# Mutating a nanobody against a lactococcin 972 family bacteriocin

The target is a lactococcin 972 family bacteriocin from Kroppenstedtia: MSLALALTFASVSSANAASGSVDLTDVAPLKSDAVTPFSENVGGGTWDYGTRLVNFGTQKEVYSNYYHATKNHGSTAQIGTKSNSSCVRPKSTSYASARGGLFDSTRAFWNTSCKP

The starting binder is a nanobody, numbered sequentially along its chain: QVQLQESGGGLEQAGDSLRLSCAASGLTSDDYFMGWFRQAPGKEREFVAYIDWSDGFTYYTNSVKGRFTISRDNAKNTVYLQMNSLKPEDTAVYYCARNDFGGNRRDPRWYPYWGQGTQVTVSS

Modelled complex:
Amino acid sequence: MSLALALTFASVSSANAASGSVDLTDVAPLKSDAVTPFSENVGGGTWDYGTRLVNFGTQKEVYSNYYHATKNHGSTAQIGTKSNSSCVRPKSTSYASARGGLFDSTRAFWNTSCKP
Amino acid sequence: QVQLQESGGGLEQAGDSLRLSCAASGLTSDDYFMGWFRQAPGKEREFVAYIDWSDGFTYYTNSVKGRFTISRDNAKNTVYLQMNSLKPEDTAVYYCARNDFGGNRRDPRWYPYWGQGTQVTVSS
């Protein structure tokens, strides 16, 4: 395994600094007793995302929450064909969520490129 | 619009008890969390407790476990913080907060809705 390719990959990290996403389709939804969703530092901000069971366990919700102290920023939550987005100014949290079927595809997004 | 109003703060002596209330209005869904946070002068707002509205699951920061109890009254759309065995270090403005979106329940950045706060002062 060549780490030299991973080091040149640092320029790819710079190319991804304005946005990112994660496919959560195969991630088991959190129950109400779950304490820690996924959390990552990305794009200079803090990204909190995941899926959970809602409506007495009959539906699944995807959420994407993104905080950035210095840049306009946003987030998007997608489930099945539904998509909800938010874009906010610095020092506020962008909250996005959507609800759908238990087996619907899910994806969460963050960005620092949106304009509120 | 979700609106939150705290009440019940005051001046107490160490060892006393106090019950805070947070009246909530807005969404009818049971799939949200209510939290209590506090902020002492010159410090950042810190997590105290949360309750999952749907099933009543509760969680507490270590410094208040065994002394504080978060509870709810669905008929009154009200969440409570029962604070027993008060200590001077509990002195702070106490805020209730609501999260409708999932996510980390212990970090104030992940709560979109906040009350105005109520002052609790505990003298030695």

All structures and outcomes here are computed predictions, with no experiments behind them.

1. In the binder's CDR3 loop, the G102 backbone hydrogen-bonds to target N65, and R106 grazes target V35. What do G102R and R106P do to recognition of the target? Prediction: Recognition suffers badly compared with the starting design. No reliable binding pose emerges. Losing a flexible glycine and adding a rigid proline may distort the loop, though either could be responsible.

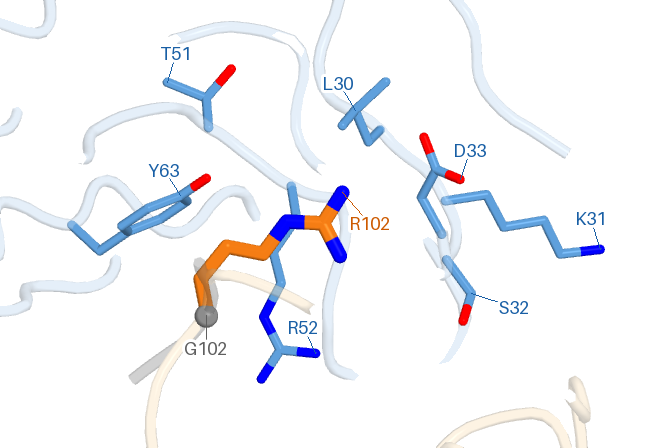
G102R near target R52 and Y63, with the old side chain gray, the new one orange and target residues blue. These views use one predicted model apiece and draw its polar contacts as dashes; a bond that most other predictions lack is treated as absent in the text.

2. Binder F57, in CDR2, rests against target D33, while binder G103 skims target P37, D48, Y63 and N65. How do F57V and G103Y change affinity? Prediction: They probably lower it sharply. The binder cannot be placed with confidence, perhaps because tyrosine needs more room than glycine leaves.

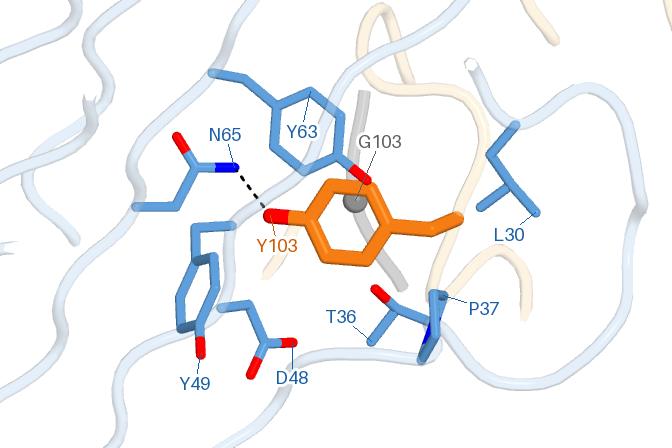
G103Y with target P37, D48, Y63 and N65.

3. Binder D52, in CDR2, has no stable contact with the target. Does D52Q tighten or loosen the modelled complex? Prediction: It loosens it. The pose becomes uncertain, which direct contacts do not explain.

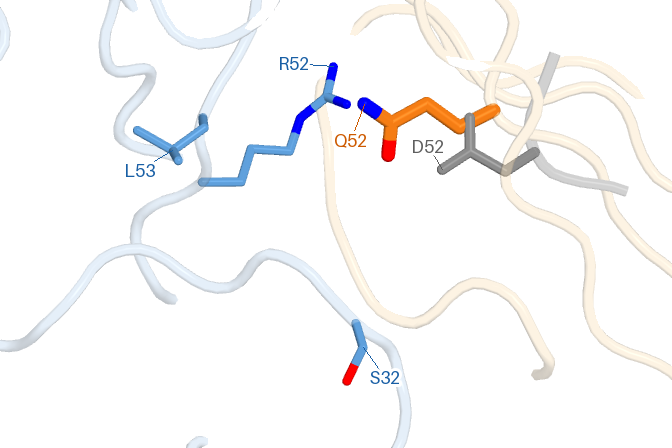
D52Q with target S32, R52 and L53.

4. Binder G103 lies lightly against target P37, D48, Y63 and N65, and binder R106 against target V35. What is the verdict on G103M with R106Y? Prediction: Strongly unfavourable; expected binding falls. No convincing complex forms. A second large replacement for G103 suggests crowding, although R106Y may contribute.

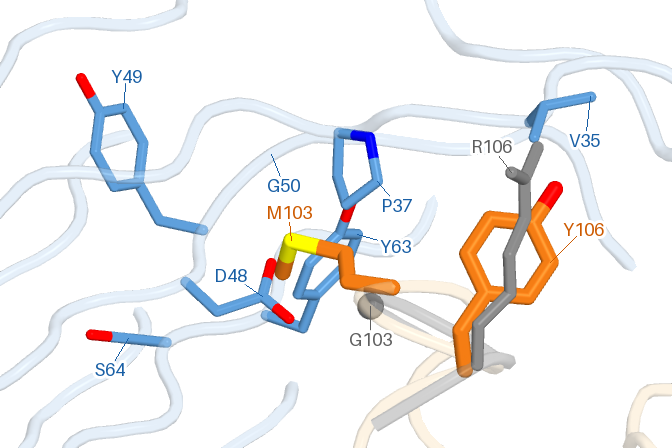
G103M and R106Y with target V35, P37, D48 and Y63.

5. Binder S29, in CDR1, just reaches target R99. Does S29F outperform the best design so far? Prediction: No; computed binding is about level, so the starting design stays. The phenylalanine finds no steady partner. Binder F57, F101 and R105 gain contacts with target A34, S97 and D33 respectively, without evident benefit.

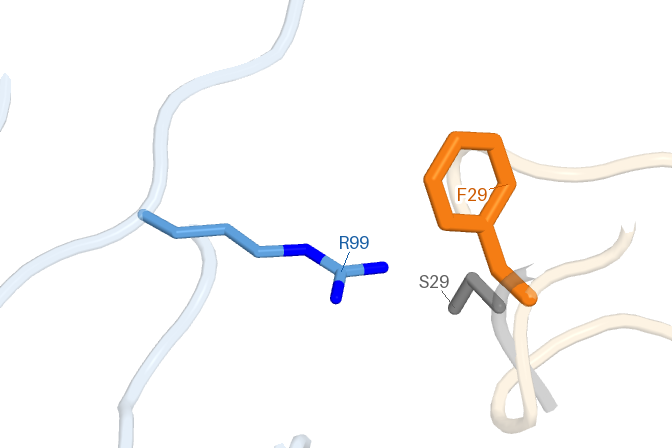
S29F with target R99.

6. Binder F57 lays its ring against target D33. Is F57P expected to increase affinity? Prediction: Yes, an increase is expected, and this mutant becomes the best design so far. The proline sits against target S32 and D33. Binder W53 now meets target R52, binder F101 meets target S97, and binder R105 no longer lies close to the similarly charged target R52. The compact, rigid proline may let CDR2 settle more snugly.

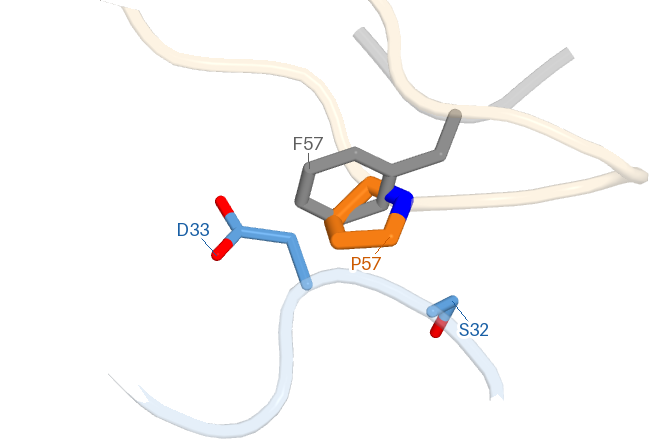
F57P with target S32 and D33.

7. With F57P carried forward, binder R109 leans on target T46 and Y67, and its backbone hydrogen-bonds to target T93 and Y95. Binder W110 covers target T46, D48, N65, Y66, Y67 and T93. How do R109A and W110M affect recognition? Prediction: It suffers greatly. The model finds no dependable pose, plausibly because shrinking both CDR3 side chains removes a broad contact surface.

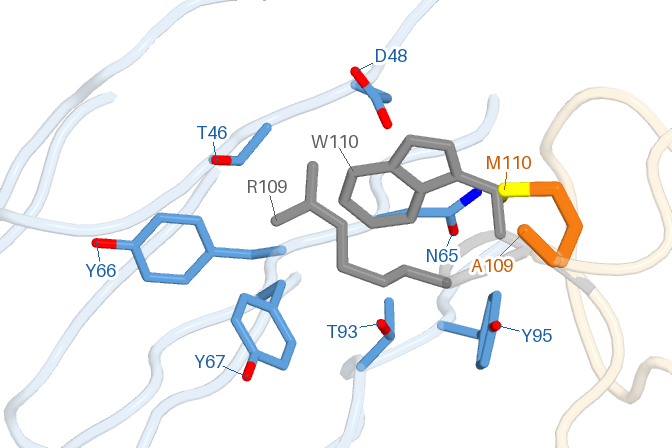
R109A and W110M with target T46, D48, Y67 and Y95.

8. In the F57P design, binder D52 brushes target S32 and D33. How does D52Q change affinity here? Prediction: It probably lowers it steeply. The pose is again unresolved. Losses in both backgrounds suggest that aspartate's short reach or charge helps organise CDR2.

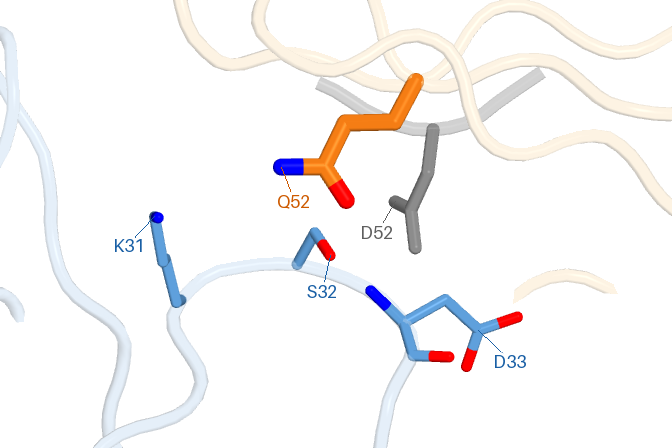
D52Q with target K31, S32 and D33.

9. Binder S29 grazes target R99. Binder F101, in CDR3, rests on target S97 and hydrogen-bonds through its backbone to target R52. Do S29W and F101V tighten or loosen the modelled complex? Prediction: They loosen it considerably. The new tryptophan has no lasting contact, and the valine meets target Y95 instead of the former partners. Binder W53 leaves target R52, although binder W110 gains a hydrogen bond to target D48. Valine may be too short to fill this site.

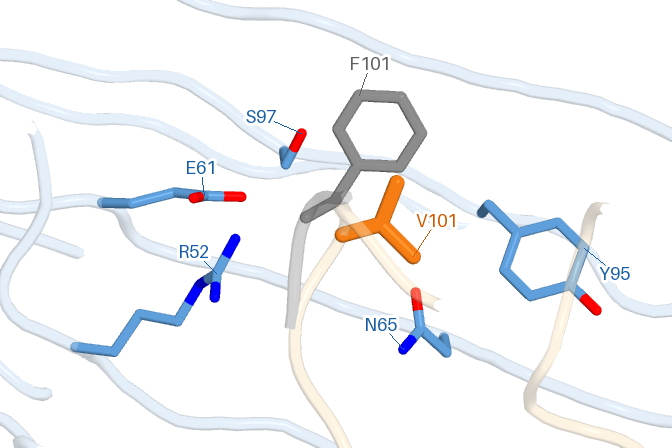
F101V with target R52, Y95 and S97.

10. Binder F33, in CDR1, has no steady target contact in the best design so far. What verdict does F33R earn? Prediction: Unfavourable; modelled binding goes down. The arginine forms a salt bridge with target D33, so the contacts alone do not explain the loss. The aromatic ring may support the binder's own loops.

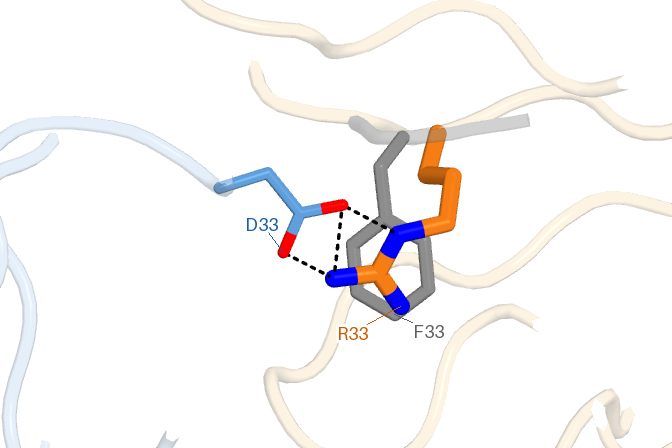
F33R with target D33.

11. Binder D31, in CDR1, forms a salt bridge with target R99, touches target V54 and shares backbone-mediated hydrogen bonds with target R52 and N55. Binder D52 skims target S32 and D33. Does D31T with D52H outperform the best design so far? Prediction: No; it falls far short. No trustworthy pose remains. Threonine cannot keep the salt bridge, and histidine may unsettle CDR2.

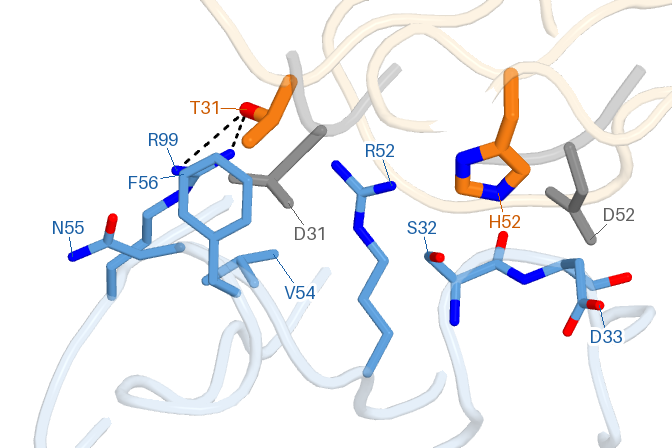
D31T and D52H with target S32, D33, R52, N55 and R99.

12. Binder Y111, in CDR3, hydrogen-bonds through its backbone to target Y95. Is Y111I expected to increase affinity? Prediction: No; a large decrease is expected. Isoleucine only grazes that target tyrosine, and binder W53, F101 and R109 lose their packing against target R52, S97 and Y67 respectively. Binder R105 again approaches the positive target R52. New contacts from binder D31 and Y59 do not compensate. Isoleucine branches close to the backbone and may shift the whole loop.

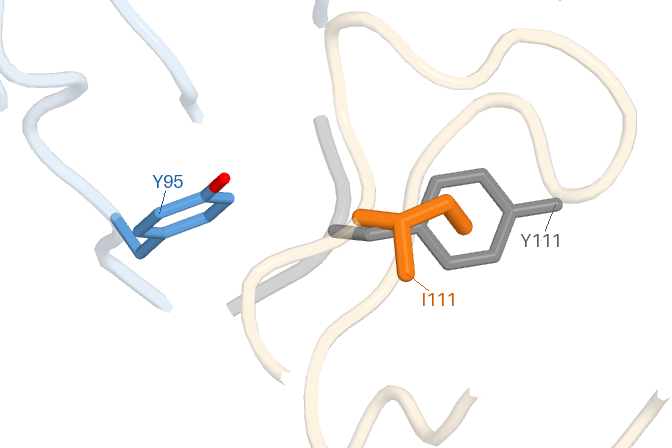
Y111I with target Y95.

13. Binder F101 contacts target R52 and S97, and the binder's G102 backbone bonds to target N65. What happens to recognition with F101K and G102D? Prediction: It suffers severely. The binder has no well-defined placement. Two new charges may be costly to bury, or the loop may need glycine's flexibility.

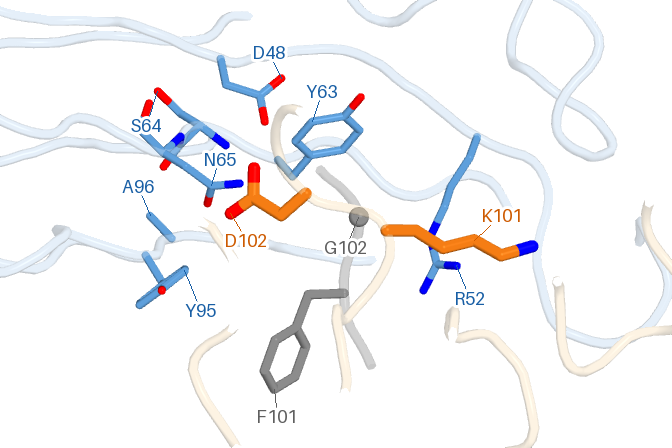
F101K and G102D with target D48, R52, N65 and Y95.

14. Binder G102 bonds to target N65, while binder R105 lightly touches the target loop from L30 to P37. How do G102N and R105H change affinity? Prediction: They probably lower it greatly. No credible pose appears. Every mutant replacing G102 has fared poorly, suggesting a need for glycine, though each carries a second mutation.

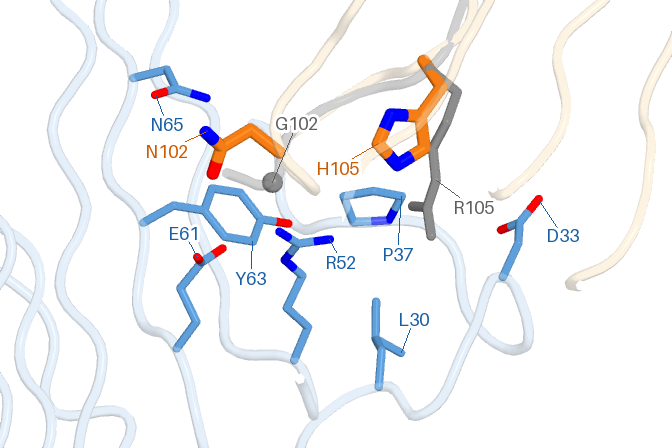
G102N and R105H with target L30, D33, P37 and N65.

15. Binder D31 pairs with target R99, and binder W110 spans the target patch around D48, N65 and Y67. Do D31E and W110K tighten or loosen the modelled complex? Prediction: They loosen it drastically. The arrangement becomes uncertain. Glutamate keeps the charge but may overreach aspartate's partners, while flexible lysine may fit poorly despite the nearby acid.

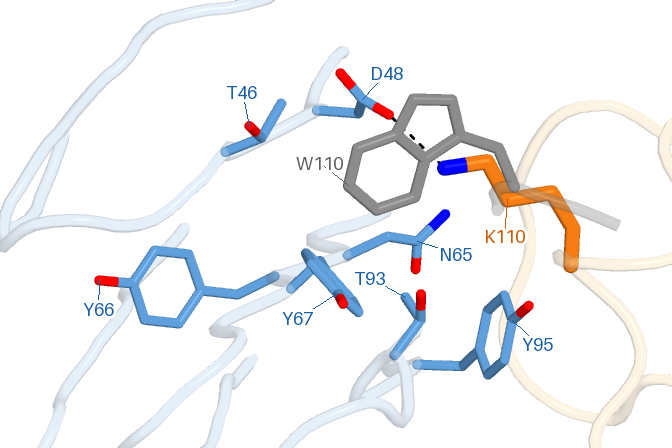
W110K with target T46, D48, N65 and Y67.

16. Binder F101 touches target R52 and S97, and binder W110 lies across target D48, N65 and their neighbours. What is the verdict on F101H with W110Q? Prediction: Favourable; computed binding rises, and both mutations are kept. Histidine hydrogen-bonds to target E61 and S97, and glutamine to target D48 and N65. Binder N104 loses its backbone bond to target D48, and binder D107 comes close to that same acid. Well-matched polar groups appear to outweigh these costs and the reduced packing, but neither mutation can take the credit alone.

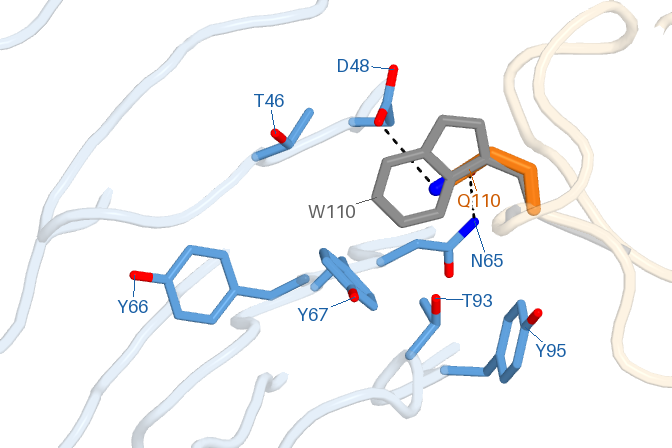
W110Q with target T46, D48, N65 and Y67.

The best design overall carries F57P, F101H and W110Q, and is predicted to bind far better than the start, with a confidently modelled interface: QVQLQESGGGLEQAGDSLRLSCAASGLTSDDYFMGWFRQAPGKEREFVAYIDWSDGPTYYTNSVKGRFTISRDNAKNTVYLQMNSLKPEDTAVYYCARNDHGGNRRDPRQYPYWGQGTQVTVSS

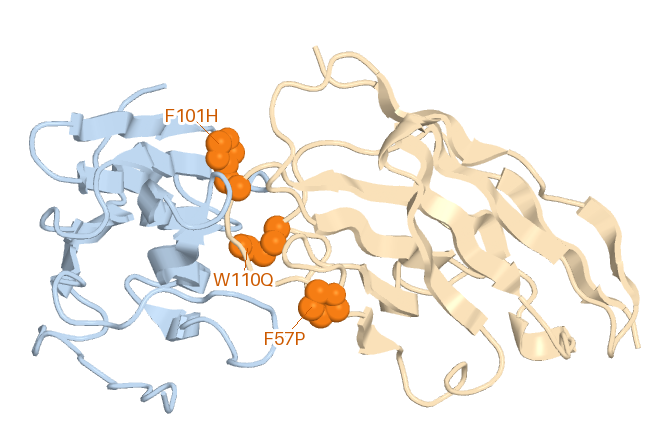
The final complex, with the target pale blue, the binder pale orange and the F57P, F101H and W110Q side chains as orange spheres.

Against this target's strands, the predictions favour a CDR3 with polar side chains that match their partners: binder H101 for target E61 and S97, together with binder Q110 for target D48 and N65. Binder G102, R109 and Y111 add backbone hydrogen bonds to target N65, T93 and Y95.

In CDR1, they favour the short acid D31 facing target R99. In CDR2, they favour compact P57 beside target S32, aromatic W53 against target R52, and D52, which in the final design bonds to the backbone of target D33.

The clearest mutations to avoid are D52Q, F33R and Y111I, each predicted to weaken binding on its own. Paired mutations also argue, less directly, against enlarging binder G102 or G103, replacing D31, trimming R109, or putting lysine at 101 or 110.